The surface this binder covers is a stretch of beta strands and their connecting loops, where aromatic and aliphatic side chains sit among small polar ones. It belongs to a sugar 3,4-ketoisomerase QdtA cupin domain-containing protein from Flavobacteriaceae. The binder is a 93-residue miniprotein, and each round tries one or two swaps on the best design so far, called the parent. All structures and outcomes here are computed, with a model judging each interface, and none is measured.

The target sequence: MWENSNPKLIKGGIHQDHRGSISFVNDFSLGRIKRFYTLSHPNTSIVRAWQGHKKQTRCFHVTKGVFFVACVKIDDWENPSKSLQAETFILDSKEPSVLFVPKGYANGIKALQNDSILLSFSETAFDDKIEDDEFRYDSNLWVDWKSIN

The starting binder: GFLEDIKDKLELFGFDVESISFDEDENEIIVKTNNKMSEITSNMMLMAIHLAVELFEKDGGFLTLYDAKTDEEKFVIYMEKGEGSFYIEIPDN

The predicted pose of the binder on its target:
Amino acid sequence: MWENSNPKLIKGGIHQDHRGSISFVNDFSLGRIKRFYTLSHPNTSIVRAWQGHKKQTRCFHVTKGVFFVACVKIDDWENPSKSLQAETFILDSKEPSVLFVPKGYANGIKALQNDSILLSFSETAFDDKIEDDEFRYDSNLWVDWKSIN
Amino acid sequence: GFLEDIKDKLELFGFDVESISFDEDENEIIVKTNNKMSEITSNMMLMAIHLAVELFEKDGGFLTLYDAKTDEEKFVIYMEKGEGSFYIEIPDN
């Protein structure tokens, strides 16, 4: 079974005609997704960072507006290095895509437009075992969020 | 109107919609589709999720697709206020 060890942006597209538009991401499969939640950011000052999962993957998809997303591979889950480098991505609803985030990463997000909506997909339902796999770190550790516009 | 606009969007996404209705008590859009489950792609489901988020993000609700002939549930997109979940149920054959 193939599994990516690095974050991967899966690009899609839009088909539009006089009837309307269809966003598509043909290389993305929902087959094992059990749950999603929405993150609605009314303004661009809101930052959600850093949430890490040692054993879980995440997929992100933006349905409205634009998000900046940063991913950091965690070296030490109890005391991560302050010098870790973030991989960064722009998820724009007008250029549909899914960002696959492997296990072992922490992520942070910030909307780049008012009233942006991001979906977070996971393959697991809530249970006590999964909740033990949530690690949180100071938002200022790896990205200067104020410089992101 | 409202249900006709939703039906048109679902048909644009590739669903073969037999009927659509709204259950006000459950806050549920009920869709009966002629599609076989094998014809429902991940992208069709993703577009249905887009629609459900648009409809129910604020107040919650259900977008549920049934087999038009058997009335068996194909999948449900359930939205709680402020958070969403979805299920894919594969019919027994």
């Amino acid at each position: 079974m193939w599994e990516n060890s690095n974050p991967k942006l899966i690009k899609g597209g839009i088909h539009q005609d006089h009837r309307g538009s269809i966003s598509f991401v043909n290389d993305f499969s929902l087959g094992r997704i059990k749950r999603f939640y929405t993150l609605s950011h009314p303004n661009t000052s809101i930052v959600r960072a850093w949430q890490g999962h040692k054993k879980q993957t995440r997929c992100f998809h933006v349905t409205k507006g634009v998000f900046f997303v940063a991913c950091v591979k965690i070296d030490d889950w109890e005391n991560p290095s302050k010098s870790l480098q973030a991989e960064t991505f722009i998820l724009d609803s007008k250029e549909p895509s899914v960002l696959f985030v492997p296990k072992g990463y922490a992520n942070g997000i910030k909307a780049l437009q008012n009233d942006s909506i991001l979906l977070s997909f996971s393959e697991t339902a809530f249970d006590d075992k999964i909740e033990d796999d949530e690690f949180r770190y100071d938002s200022n550790l790896w990205v200067d969020w104020k410089s992101i516009n | 109107g409202f249900l006709e606009d939703i039906k048109d969007k679902l048909e644009l996404f590739g669903f073969d919609v037999e009927s659509i209705s709204f259950d006000e008590d459950e806050n549920e859009i009920i869709v009966k589709t002629n599609n076989k489950m094998s014809e429902i792609t991940s992208n069709m489901m993703l577009m249905a999720i887009h629609l459900a988020v648009e409809l129910f993000e604020k107040d919650g609700g259900f977008l549920t697709l049934y087999d038009a002939k058997t009335d068996e549930e194909k999948f449900v997109i359930y939205m709680e206020k402020g958070e969403g979940s979805f299920y894919i149920e594969i019919p027994d054959n």

What happens with M to S at position 47 and S to N at position 85? M47, on the binder's second helix, rests against target I22 and S23, while S85, on its fifth strand, only grazes target R35 and F36. The modelled interface holds about level, and the parent stays. S47 has little contact, but N85 meets target Y37 and the binder shifts, forming a salt bridge from its E57 to target K64. Gains and losses may simply cancel.

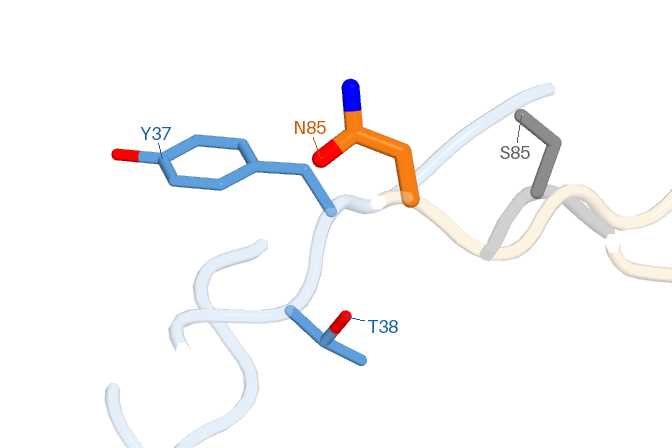
S to N at position 85 near target Y37 and T38, with the old binder laid onto the new pose; in close-ups the old side chain is gray, the new one orange and the target's residues blue. In every panel, a dashed line is a polar contact in that particular model; the text goes by what most predictions agree on, which may be fewer bonds.

How about L to E at position 46 with F to L at position 86? L46, on the second helix, sits against target H61 and F121, and F86, on the fifth strand, against target I33 and F36. The modelled interface deteriorates sharply, and the binder can no longer be placed reliably. Burying a charge and shrinking an aromatic contact could each be costly, but this round cannot separate them.

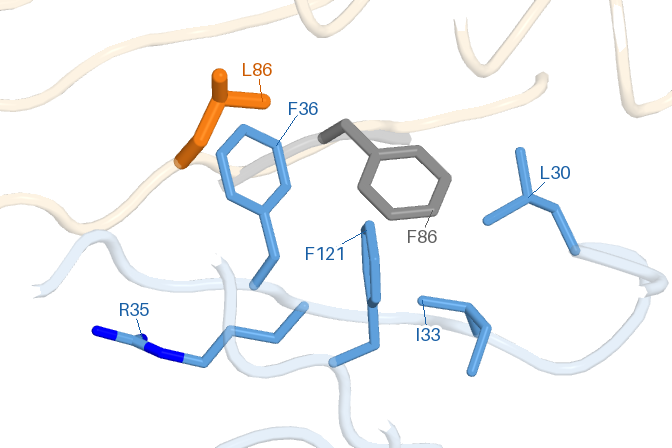
F to L at position 86, with the variant laid onto the earlier pose beside target L30, I33, R35, F36 and F121.

What comes of N to L at position 43 and E to R at position 57? N43, on the second helix, hydrogen bonds to the backbone of target S23 and V25 and touches F24. E57, in a binder loop, hydrogen bonds to target S40. Again the modelled interface deteriorates badly, with no trustworthy pose. Leucine's side chain cannot hydrogen bond, which is a plausible cause, though the charge reversal at 57 may also matter.

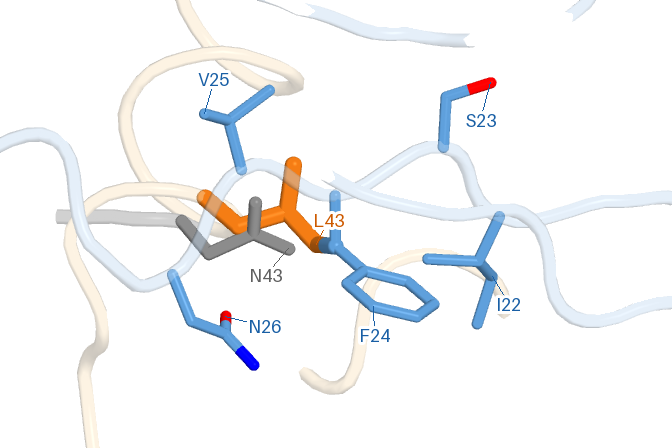
N to L at position 43, with target residues I22 through N26.

What does S to D at position 42 do? This serine on the second helix touches target S29 and L30 and hydrogen bonds to the L30 backbone. The modelled interface improves, and the variant becomes the parent. D42 hydrogen bonds to target S29, a natural partner for a carboxylate. Farther away, binder V53 reaches target L119, and binder F86 gains a backbone hydrogen bond with target F36 and a contact with T38, while giving up I33. The benefit may come from this broader reseating as much as from the local bond.

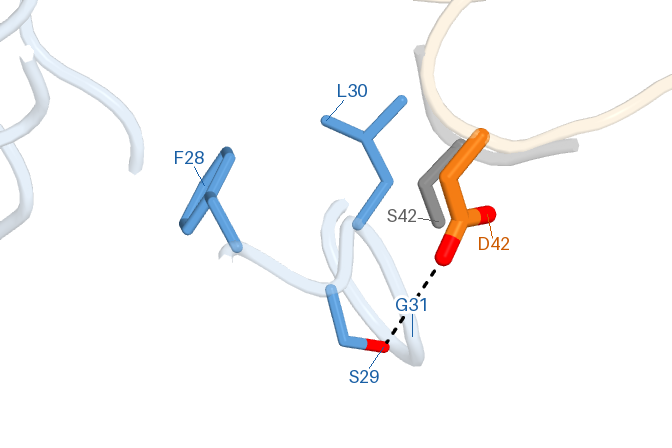
S to D at position 42, with target F28, S29, L30 and G31.

Next, how does H to V at position 50 fare? H50, on the second helix, hydrogen bonds to target H61 and lies against both H61 and T63. The modelled interface deteriorates, so the histidine stays. V50 touches only T63, probably because valine is too short to reach H61 and has no polar group to offer it.

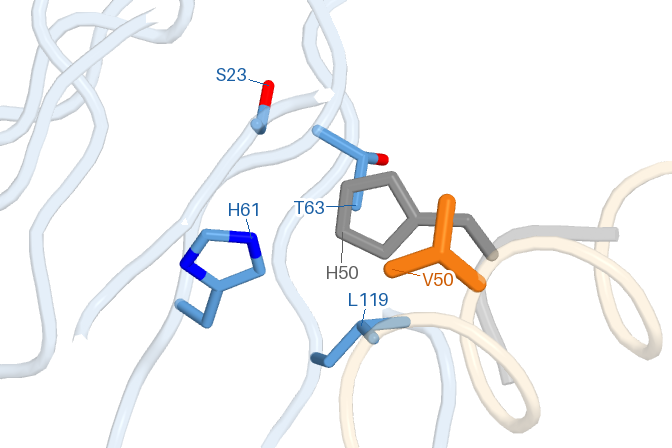
H to V at position 50, with target S23, H61, T63 and L119.

And M to I at position 45? On the same helix, M45 just brushes target L30. There is no real change in the modelled interface, and the swap is not kept. I45 sits more firmly on L30, while binder D42 trades its bond to target S29 for one to the L30 backbone. A little extra packing here seems to buy little.

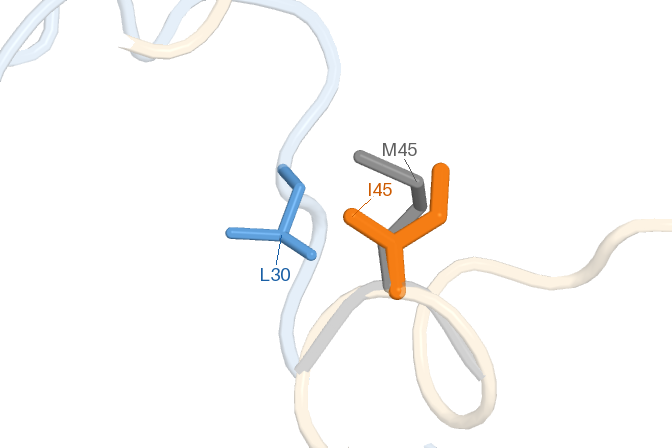
M to I at position 45, beside target L30.

What follows from H to S at position 50 together with Y to G at position 87? H50 is the partner of target H61, and Y87, on the fifth strand, leans on target R35 and F126. The modelled interface deteriorates by a wide margin. S50 retains only target T63, G87 makes no lasting contact, and the binder moves. Both rings are gone, and glycine may also loosen the strand, so the blame cannot be assigned to either swap.

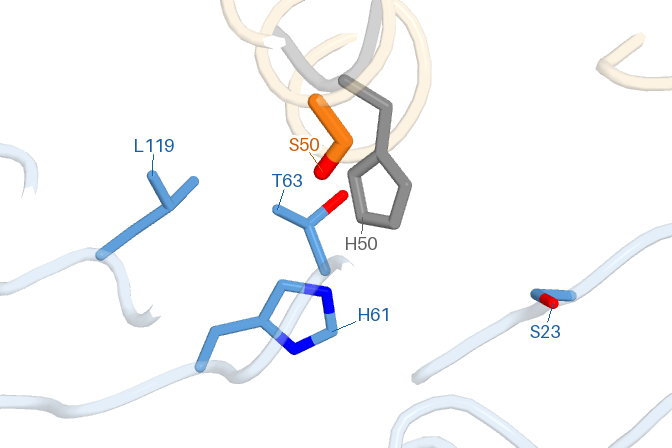
H to S at position 50, with target S23, H61, T63 and L119.

Where do D to N at position 42 and I to M at position 49 lead? D42 bonds to target S29, and I49, two helical turns along, touches target L30 and F36. They lead to a modelled interface that deteriorates. N42 bonds to the backbone of target F28 and rests on S29 and L30. M49 keeps target F36 and reaches L119 and F121, while binder V53 loses L119. The methionine may crowd its neighbour, or the lost charge at 42 may matter.

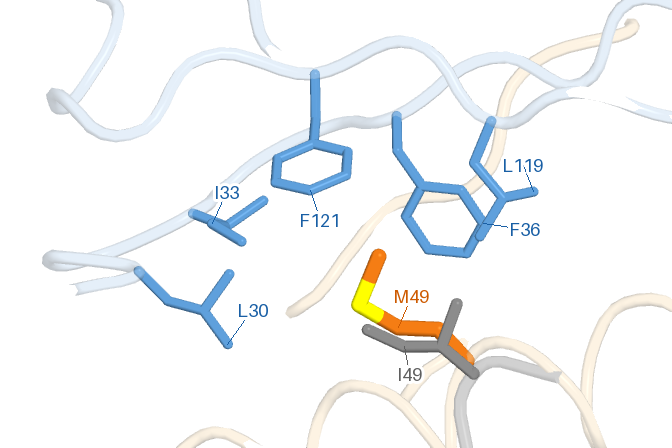
I to M at position 49, with target L30, I33, F36, L119 and F121.

What about F to K at position 13 and L to G at position 46? F13, on the first helix, contacts target I22, and in this parent L46 contacts target V25 and H61. The modelled interface deteriorates severely, leaving the binder's position uncertain. Two hydrophobic side chains are lost at once, and glycine tends to destabilize a helix. Both variants lacking L46 have fared poorly, though each carries a second swap.

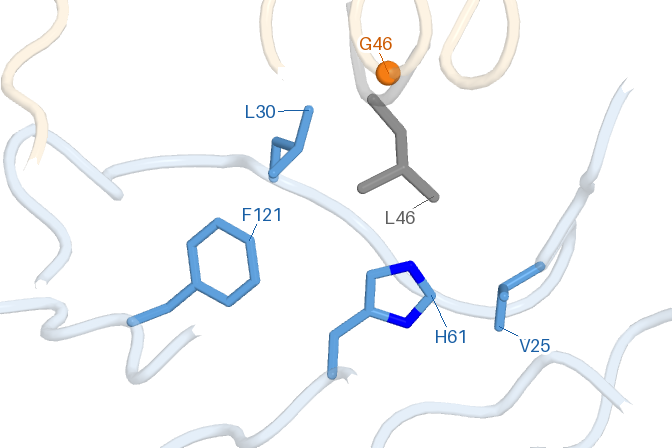
L to G at position 46, with the variant laid onto the earlier pose beside target V25, L30, H61 and F121.

What is the effect of D to F at position 42 plus E to D at position 57? The old residues hydrogen bond to target S29 and S40, respectively. The modelled interface deteriorates steeply, and no dependable pose emerges. A phenyl ring may be too bulky beside the target's S29 loop, and the shorter acid may fall short of S40. Either could contribute.

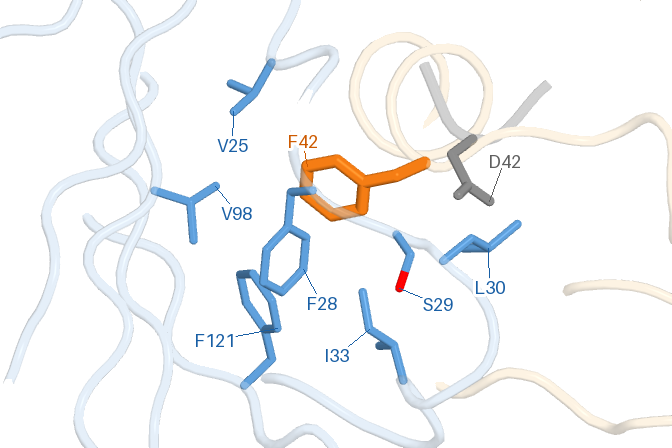
D to F at position 42, with target V25, F28, S29, L30, I33, V98 and F121.

How does F to V at position 86 play out? F86 pairs its backbone with target F36 and lays its ring against F36 and T38. From this one swap, the modelled interface deteriorates greatly. V86 preserves the backbone hydrogen bond but loses the side-chain packing, and binder L46 and I49 lose contacts too. The large ring appears to help seat the binder in a way that strand pairing alone cannot.

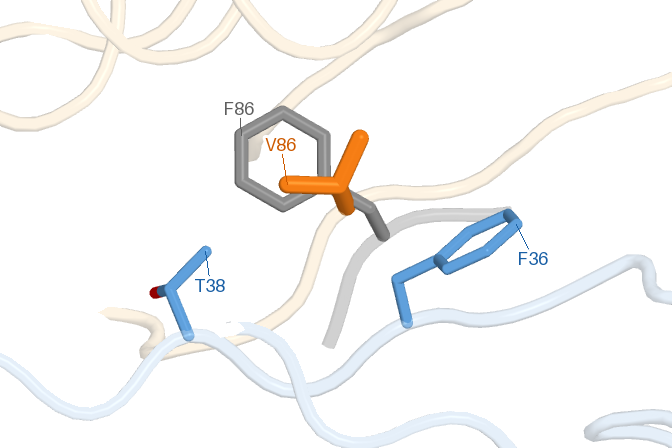
F to V at position 86, with target F36 and T38.

What do H to Q at position 50 and E to L at position 57 bring? H50 bonds to and packs against target H61 and also touches T63, while E57 bonds to target S40. The modelled interface deteriorates. Q50 keeps the hydrogen bond and the T63 contact but no longer packs against H61, and L57 settles on target T38. All the replacements tried at 50 lose that packing, which suggests the ring itself is useful, although the leucine clouds this comparison.

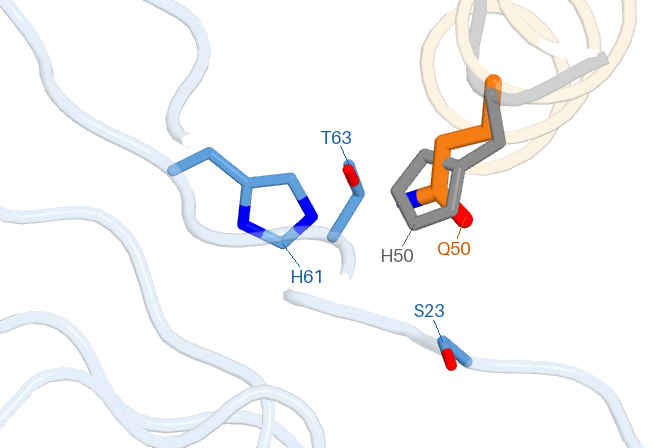
H to Q at position 50, with target S23, H61 and T63.

What happens with I to V at position 77? I77, on the binder's fourth strand, touches target F36. The modelled interface is essentially unchanged, and the parent stands. V77 still reaches F36, so the extra carbon of isoleucine seems dispensable.

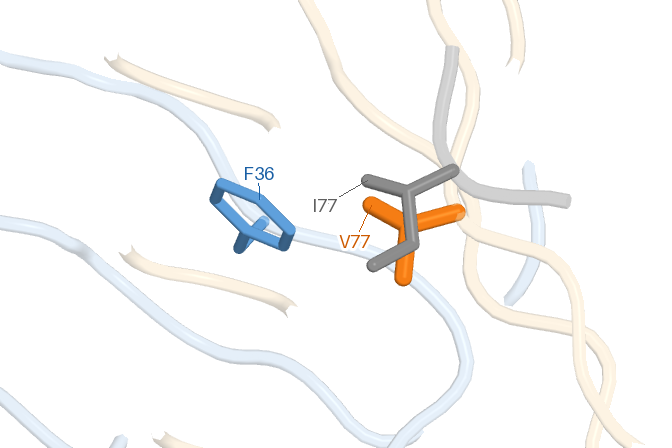
I to V at position 77, beside target F36.

And Y to L at position 87? The tyrosine rests on target R35 and F126. Here the modelled interface deteriorates, and the swap is dropped. L87 finds no steady partner on the target. A flat aromatic ring can lie against arginine and phenylalanine, and leucine, like glycine earlier, apparently cannot stand in for it.

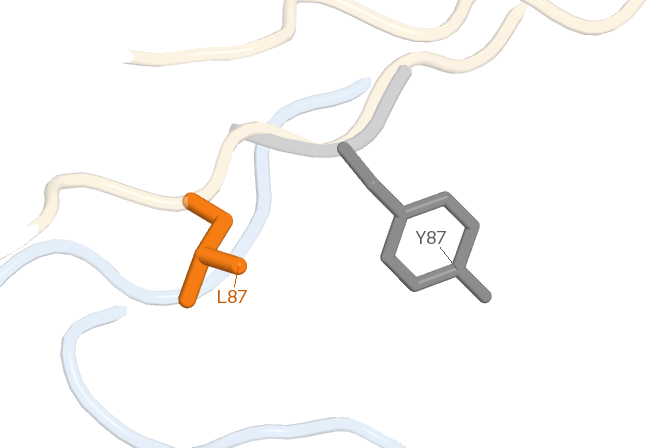
Y to L at position 87, with the old binder laid onto the new pose and no target residue close enough to be drawn.

How does I to R at position 88 turn out? I88, on the fifth strand, shares a backbone hydrogen bond with target K34 and touches F36. The modelled interface comes out about the same, so the parent is retained. R88 bonds to the backbone of target G31, and binder L46 picks up target F121, but binder F86 loses its hold on target F36 and T38. Given the cost of valine at 86, the contacts do not readily explain this tolerance.

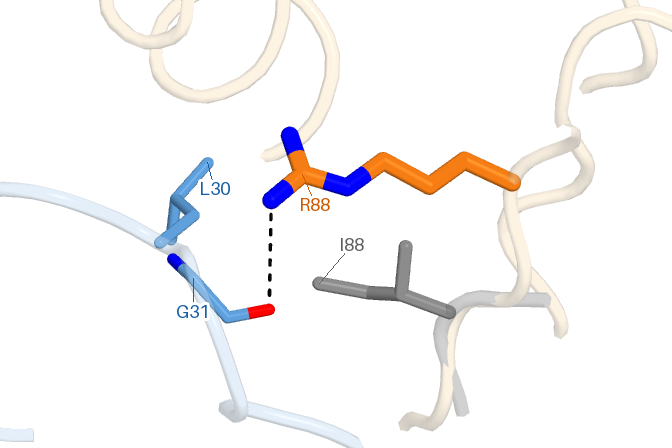
I to R at position 88, with the old binder laid onto the new pose near target L30 and G31.

What comes of L to F at position 12 with E to M at position 57? L12, on the first helix, touches target R19, G20 and I22, and E57 bonds to target S40. The modelled interface improves greatly, and both swaps are carried forward. F12 keeps the old contacts and spreads onto target D17 and S21, while M57 exchanges the hydrogen bond for packing on target T38 and I117. The broad ring probably covers the target's turn more fully, and flexible methionine reaches a hydrophobic side chain that leucine did not. Neither swap is tested alone, so the credit belongs to the pair.

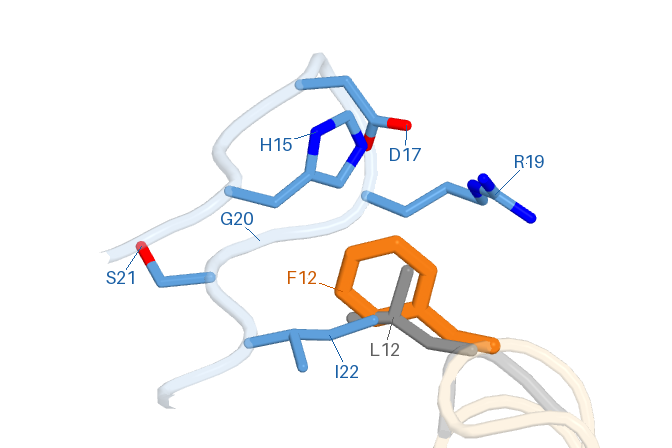
L to F at position 12, with target H15, D17, R19, G20, S21 and I22.

That variant is the best of the run. It carries F12, D42 and M57, and its modelled interface is confidently placed and far better than the starting one.

The final binder: GFLEDIKDKLEFFGFDVESISFDEDENEIIVKTNNKMSEITDNMMLMAIHLAVELFMKDGGFLTLYDAKTDEEKFVIYMEKGEGSFYIEIPDN

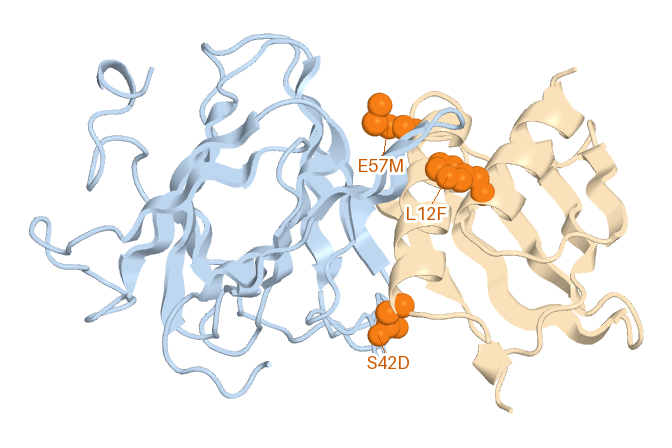
The whole final complex, with the target in pale blue, the binder in pale orange and the side chains that differ from the start as orange spheres.

So what does this target want? The predictions favor a helix and a strand that meet around target F36. On the binder's strand, single swaps support aromatic rings at 86, against target F36 and T38, and at 87, against target R35 and F126. On the helix, they support aspartate at 42, beside target S29, and histidine at 50, against target H61 and T63.

Paired swaps give less certain guidance, but the predictions lean toward keeping asparagine at 43 for hydrogen bonds near target V25, leucine at 46 against target H61, and isoleucine at 49 over target L30 and F36. They also favor phenylalanine at 12 together with methionine at 57, extending the packing to target D17 and S21 on one side and T38 and I117 on the other.

Binder positions 45, 77 and 88 tolerate the swaps tried, as do 47 and 85 when changed together. The predictions argue most directly against replacing the rings at 50, 86 or 87 with smaller side chains, and more tentatively against a charge or glycine at 46, a hydrophobic residue at 43, or a bulky one at 42.